The target was a bacterial polymerase nucleotidyl transferase domain-containing protein.

Target sequence: MSKPSLTRDEAIRRLQTVEPEIRRLGVRRLALFGSVLRNEARPDSDVDVLVEFAPAEKTFDRFMALADLLEDTLEHRVEVVTTEALSPFIGPHILAEATDVLRAA

Starting nanobody (numbered sequentially along the chain): QVQLVESGGGLVQAGGSLRLSCAASGFTVSSRATYWYRQAPGKEREWVAAIYRRDGLIEYADSVKGRFTISRDNAKNTVYLQMNSLKPEDTAVYYCYVRVGGEYWGQGTQVTVSA

Predicted structure:
Amino acid sequence: MSKPSLTRDEAIRRLQTVEPEIRRLGVRRLALFGSVLRNEARPDSDVDVLVEFAPAEKTFDRFMALADLLEDTLEHRVEVVTTEALSPFIGPHILAEATDVLRAA
Amino acid sequence: QVQLVESGGGLVQAGGSLRLSCAASGFTVSSRATYWYRQAPGKEREWVAAIYRRDGLIEYADSVKGRFTISRDNAKNTVYLQMNSLKPEDTAVYYCYVRVGGEYWGQGTQVTVSA
């Protein structure tokens, strides 16, 4: 049975069910962007997620655990983009389209 | 079948440069984030740099910012790590890494920086 396309609302709903686990990994903010946010995802689309780790919380183990958690939760491939990846030229576009799922506490 | 093959490592004096290559097969490098990690003897594997699917999204560890540049050649299906101003503390085995329905690591390439 092929996997259906992931909708924006379904992605948000699933991510909210694991919010405590996400925050336990040091994540301060998590947002959606890309095709899932726009409800244009295909069944084979990756889910684009923008993540801000709290200061000094980003480690190899935590990044890997986050990727595993998100892929298990969404049942789709997930590309985790950290806020450090945002350049002055690309960042405003990403930030303008991104929708927070987990806001900074 | 996903494979990653690193190359370009070697021995270089401090202040020198090396360019590492990660040749990919079984997936298209433009369809996934690709990461460089390194592991020095007796230390944990640490993240070095990432190049994401969307053009222009690039990230570096604080320890290498301004010295290392990650890039991608879609025609050759290869990701590169240009390492400039090398220091002895950059000595490590360098690995490329991707998630494509699972975790895939290359075999690694040794970089040794002498004082």

All structures were modeled, and the effects on binding are predictions that have not been tested experimentally.

## Mutant 1: Val100Glu

Val100, in the nanobody's CDR3, had no steady contact with the target. Val100Glu scored far above the starting design and became the parent for the next mutant. The glutamate only grazed target Arg77, but placing a negative charge near that arginine probably helped.

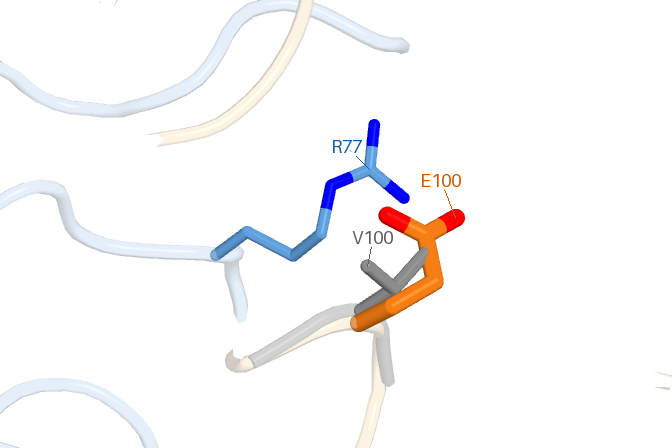
Val100Glu beside target Arg77, with the old side chain in gray, the new one in orange and target residues in blue. In every panel, a dashed line is a polar contact in that particular model; the text follows the consensus of the predictions, so the two can differ.

## Mutant 2: Gly56Asn and Leu57Phe

In CDR2, Gly56 brushed target Ala85, Ser87 and Ile90, while Leu57 rested against target Val81, Ile90 and Ile94. Together, Gly56Asn and Leu57Phe scored far below the parent and were dropped. No reliable binding position was predicted. Phenylalanine may have crowded the hydrophobic patch, or the loop may have needed glycine's flexibility; the effects could not be separated.

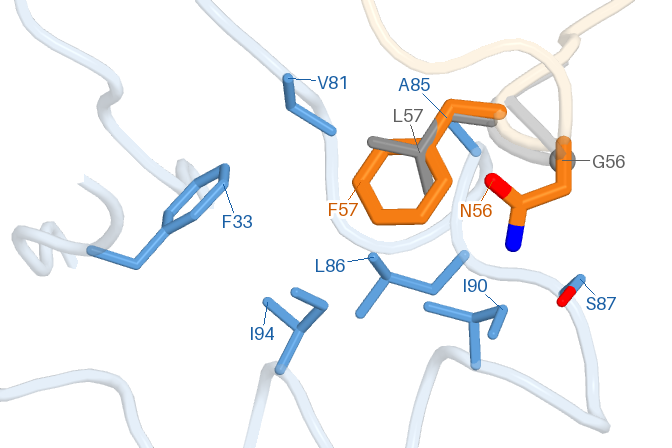
Gly56Asn and Leu57Phe with target Val81, Ala85, Ser87, Ile90 and Ile94.

## Mutant 3: Glu100Arg

Glu100Arg reversed the charge of the CDR3 residue lying at the edge of target Arg77. The mutant scored far below the parent, so glutamate stayed. The complex could not be modeled with confidence. Repulsion between the arginines was a likely cause, consistent with glutamate outperforming neutral valine here.

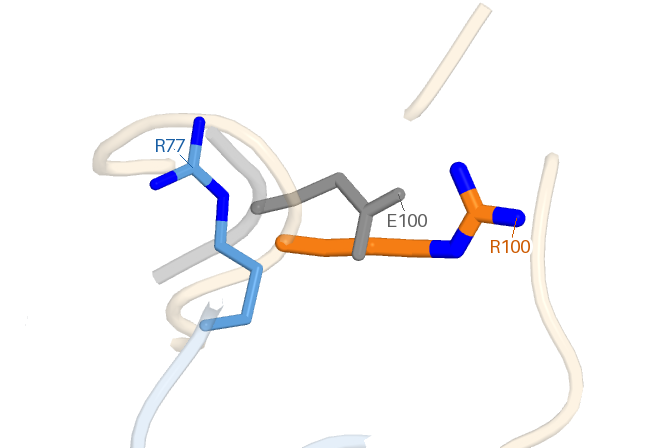
Glu100Arg near target Arg77.

## Mutant 4: Arg32Ala

Arg32, in CDR1, formed a salt bridge with target Asp46 but also lay against the like-charged target Arg77. Arg32Ala scored far above the parent and was carried forward.

Ala32 only skimmed target Arg77 and Glu79. Elsewhere, nanobody Ser31 gained a backbone hydrogen bond to target Arg77, nanobody Arg45 formed a salt bridge with target Asp61, and nanobody Trp47 met target Phe60 as the nanobody's Trp105 left it. Charge relief or this wider resettling may have helped in this parent.

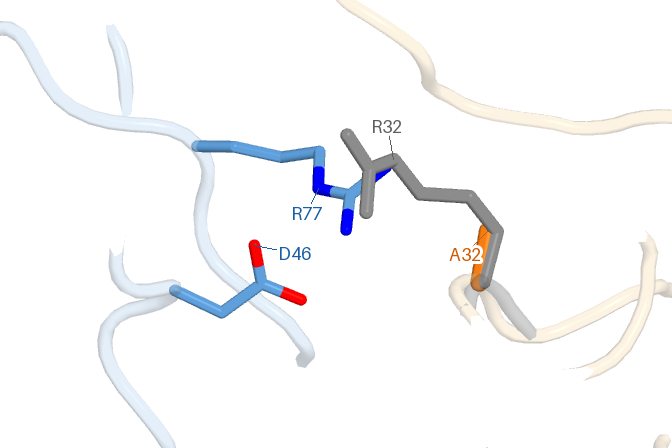
Arg32Ala with target Asp46 and Arg77.

## Mutant 5: Tyr35Phe

Tyr35Phe removed the hydroxyl from a CDR1 ring that sat against target Phe60 and Phe63. It scored level with the parent, which was retained. Phenylalanine kept the same contacts, suggesting that the ring mattered more than the hydroxyl.

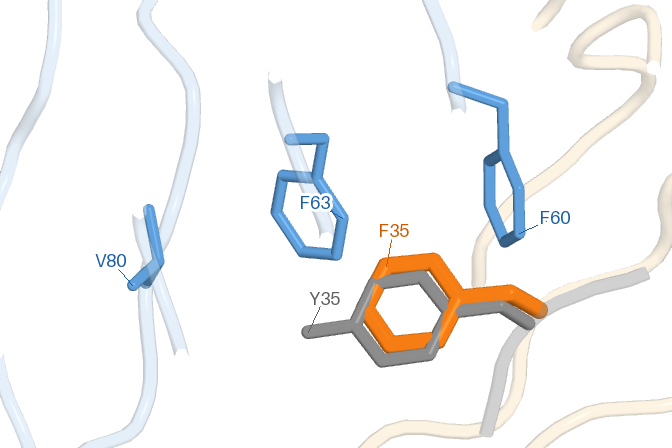
Tyr35Phe with target Phe60, Phe63 and Val80.

## Mutant 6: Ala32Arg and Asp55Glu

Ala32Arg restored arginine where alanine had skimmed target Arg77 and Glu79, and Asp55Glu lengthened a CDR2 residue that grazed target Ile90. The pair scored above the parent, and both were kept.

Arg32 again lay against target Arg77, without its earlier salt bridge, and nanobody Ser31 lost its hydrogen bond to that residue. Glu55 still only grazed Ile90. These contacts did not explain the gain. The design differed from mutant 1 only by Asp55Glu, which pointed to a benefit from Glu55 and showed that Arg32 was not always a liability.

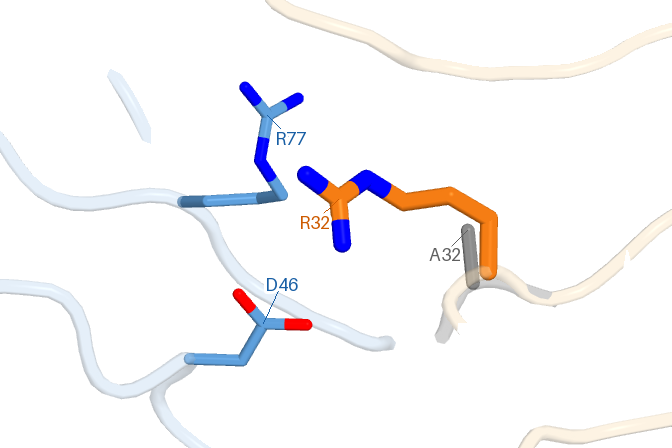
Ala32Arg with target Asp46 and Arg77.

## Mutant 7: Tyr35Phe

Tyr35Phe was made in the new parent, where Tyr35 still touched target Phe60 and Phe63. The two designs scored about the same, and tyrosine stayed. The ring contacts survived, and nanobody Arg54 lost contact with target Phe33 at no evident cost.

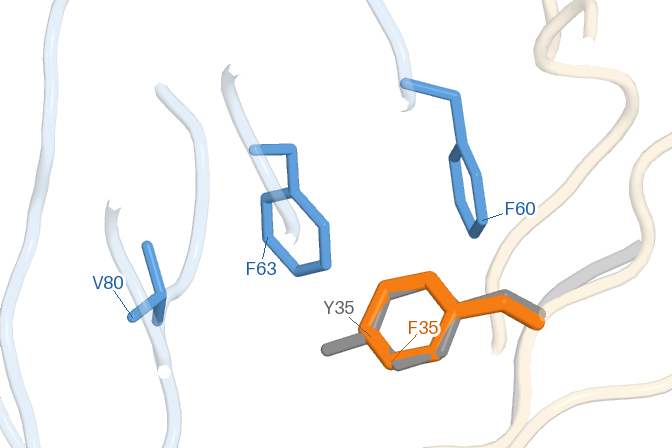
Tyr35Phe with target Phe60, Phe63 and Val80.

## Mutant 8: Tyr97Leu

Tyr97, at the base of CDR3, leaned on Phe60 and Met64 in a target helix. Scoring above the parent, Tyr97Leu took its place.

Leucine kept both contacts, and the surrounding nanobody residues shifted. Tyr35 reached target Met64, Arg45 moved from target Met64 to Phe60, and Arg99 traded its packing against target Asp68 for Met64. The smaller hydrophobic side chain probably let its neighbors fit more closely around the helix.

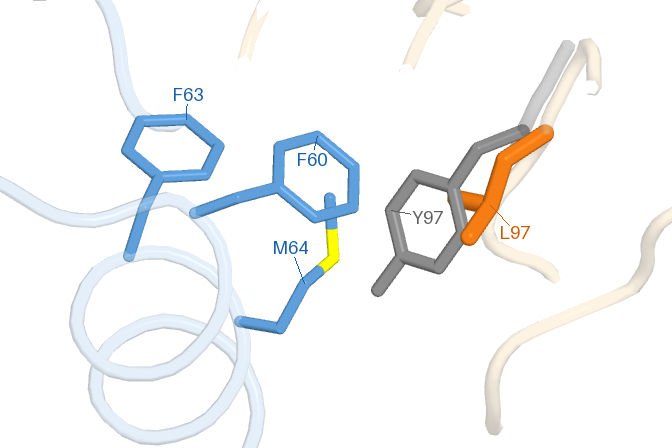
Tyr97Leu with target Phe60, Phe63 and Met64.

## Mutant 9: Tyr35Gln

Tyr35Gln put a polar amide in place of the ring now contacting target Phe60, Phe63 and Met64. This mutant scored far below the parent and was discarded.

Glutamine made only slight contact with Phe63 and Met64, and nanobody Trp47 lost target Phe63. Nanobody Glu44 also moved away from the like-charged target Asp61. Since phenylalanine was tolerated, the likely cost was the loss of a broad aromatic face against the hydrophobic patch.

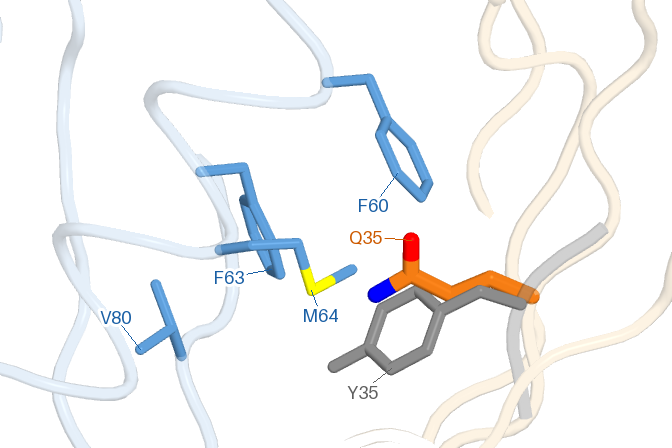
Tyr35Gln with target Phe60, Phe63, Met64 and Val80.

## Mutant 10: Tyr52Ala

Tyr52, in CDR2, lay across target Glu79, Val81 and Ala85. With Tyr52Ala, the design scored far below the parent, and tyrosine was kept. The nanobody's placement became uncertain, probably because a methyl group could not cover the surface that the ring had buried.

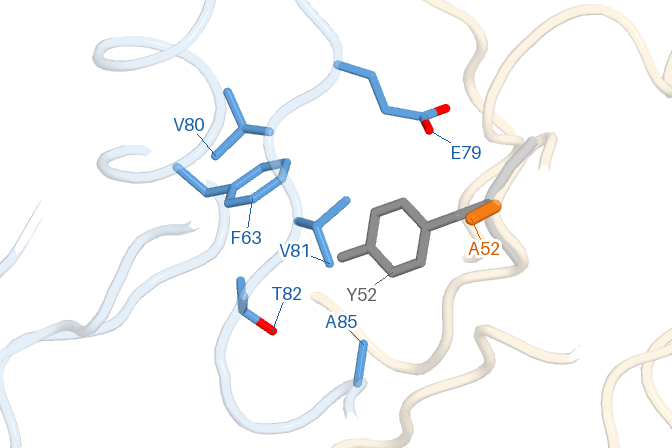
Tyr52Ala laid onto the parent's pose, with target Phe63, Glu79, Val81 and Ala85.

## Mutant 11: Ala33Leu and Arg53His

Ala33, in CDR1, touched target Glu79 and made a backbone hydrogen bond to it. Arg53, in CDR2, also had a backbone hydrogen bond to Glu79 and formed salt bridges with target Asp46, Asp48 and Glu79. Combining Ala33Leu and Arg53His scored far below the parent, and neither was kept.

No dependable complex emerged. Histidine, shorter and mostly neutral, would be a poor partner for the acidic cluster, and leucine may have crowded Glu79. Either could have been responsible.

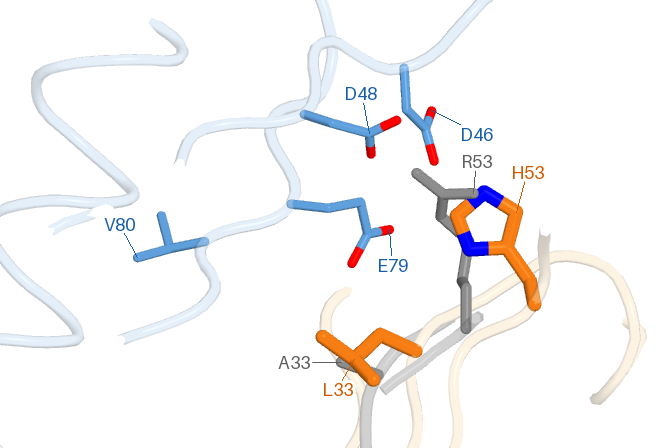
Ala33Leu and Arg53His with target Asp46, Asp48 and Glu79.

## Mutant 12: Ser31Arg

Ser31Arg added a positive charge to a CDR1 position in slight contact with target Asp46. It scored on a par with the parent and was not adopted. Arginine also only brushed Asp46 and formed no salt bridge, so it was probably too peripheral to matter.

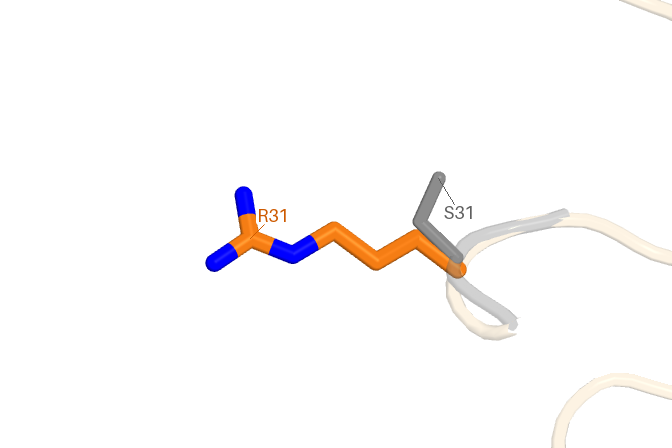
Ser31Arg, with no target residue close enough to be drawn.

## Mutant 13: Tyr52Val

Tyr52Val placed a branched hydrophobic residue where the ring covered target Glu79, Val81 and Ala85. The result scored far below the parent, which stood. As with alanine, the model found no convincing binding position. Hydrophobicity alone was apparently insufficient without tyrosine's size and shape.

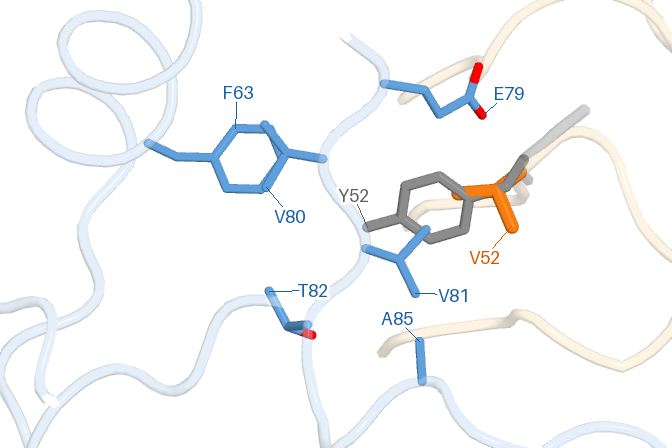
Tyr52Val with target Phe63, Glu79, Val81 and Ala85.

## Mutant 14: Tyr35Phe

Tyr35Phe was tested alongside Leu97, with Tyr35 touching target Phe60, Phe63 and Met64. It scored even with the parent and was set aside. Phenylalanine preserved these contacts, so the hydroxyl again seemed dispensable.

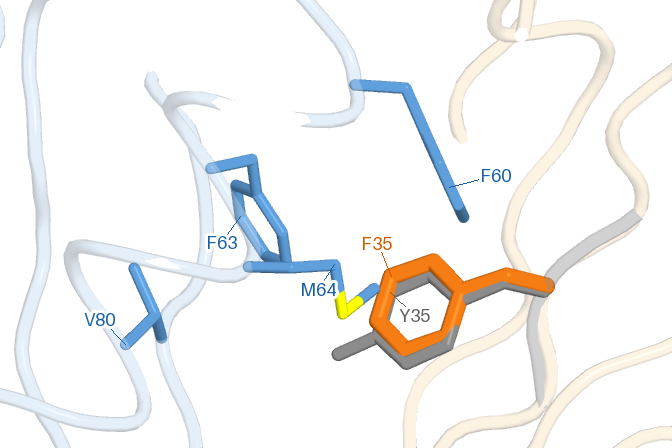
Tyr35Phe with target Phe60, Phe63, Met64 and Val80.

## Mutant 15: Ile58Trp

Ile58Trp enlarged a CDR2 residue on the fringe of target Glu84 and Ala85. The mutant scored much like the parent, and isoleucine remained. Tryptophan made the same faint contacts, suggesting that its extra bulk lay away from the target.

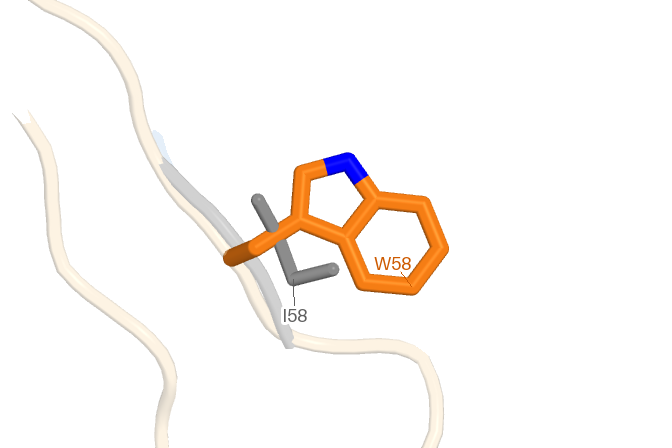
Ile58Trp, with no target residue near enough to be drawn.

## Mutant 16: Ala33Arg

Ala33 sat against target Glu79 and held it through a backbone hydrogen bond. Ala33Arg scored far below the parent and was rejected.

Rather than pairing with Glu79, arginine reached target Phe63 and hydrogen-bonded to the backbone of target Val80. Nanobody Trp47 lost Phe63, nanobody Arg54 switched its salt bridge from target Glu97 to Asp48, and nanobody Glu100 lost the salt bridge it had by then formed with target Arg77. A large side chain here probably displaced its neighbors, which would also fit the mutant containing Leu33.

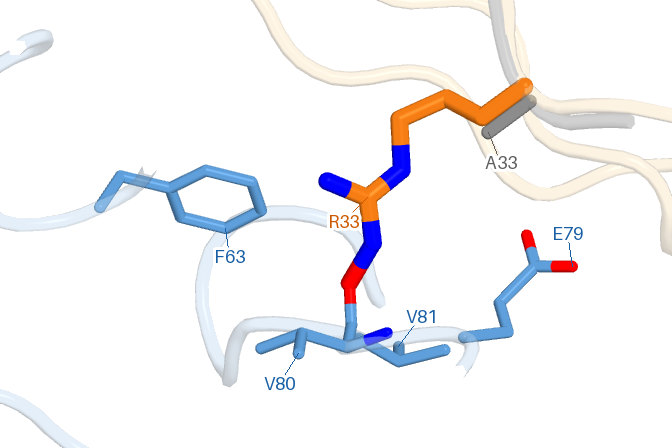
Ala33Arg with target Phe63, Glu79, Val80 and Val81.

## Mutant 17: Arg54Lys

Arg54, in CDR2, touched target Phe33 and Ile94 and formed a salt bridge with target Glu97. Arg54Lys scored about level with the parent and was not taken up. Lysine gave up those contacts and settled against target Ile90, so either they contributed little or the new contact compensated.

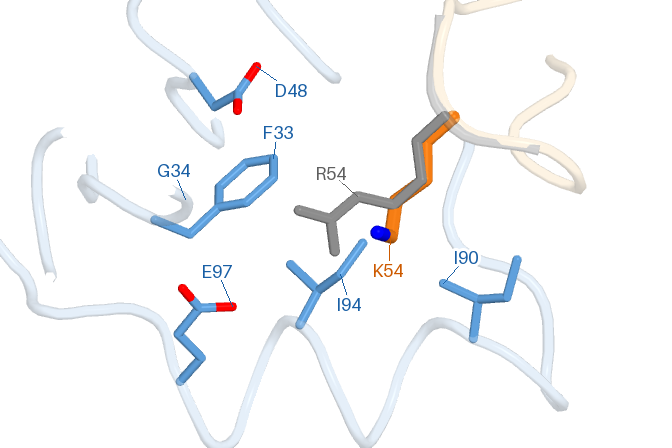
Arg54Lys with target Phe33, Ile90, Ile94 and Glu97.

## The best design

The best design was mutant 8, which carried Asp55Glu, Tyr97Leu and Val100Glu. It scored far above the starting nanobody, and its interface was predicted with confidence.

Final sequence: QVQLVESGGGLVQAGGSLRLSCAASGFTVSSRATYWYRQAPGKEREWVAAIYRREGLIEYADSVKGRFTISRDNAKNTVYLQMNSLKPEDTAVYYCLVREGGEYWGQGTQVTVSA

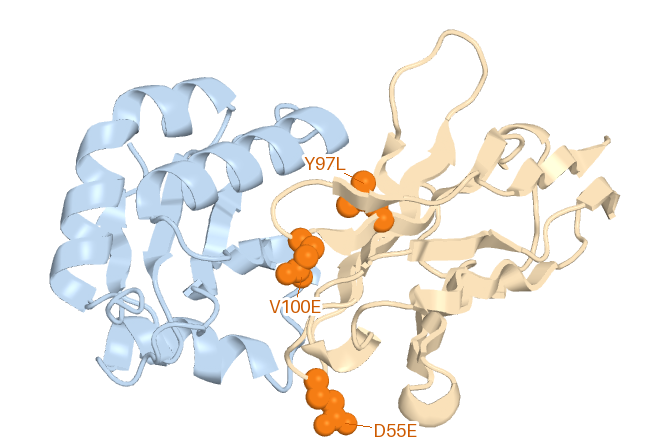
The final complex, with the target in pale blue, the nanobody in pale orange and side chains that differ from the start as orange spheres.

## What the predictions favored

At the target's hydrophobic patch of Phe60, Phe63 and Met64, the predictions favored an aromatic ring at nanobody position 35 and leucine over tyrosine at 97. The nanobody's framework residues Tyr37, Arg45 and Trp47 also covered this patch.

Around target Glu79 and Val81, they favored the large ring of nanobody Tyr52 and a small residue at nanobody position 33. Nanobody Arg53 met the target's acidic Asp46, Asp48 and Glu79, and nanobody Leu57 covered target Val81, Ile90 and Ile94, though each was changed only as part of a pair.

Target Arg77 was best matched by glutamate at nanobody position 100. Nanobody Glu59 paired with target Lys58, and nanobody Arg99 with target Asp68 and Glu71, but neither was varied. On the nanobody, Glu55 appeared helpful for unclear reasons, position 32 depended on context, and positions 31, 54 and 58 tolerated the substitutions tried.

The nanobody changes predicted to harm binding were glutamine at 35, small residues at 52, arginine at 33 or 100, and the pairs Gly56Asn with Leu57Phe and Ala33Leu with Arg53His.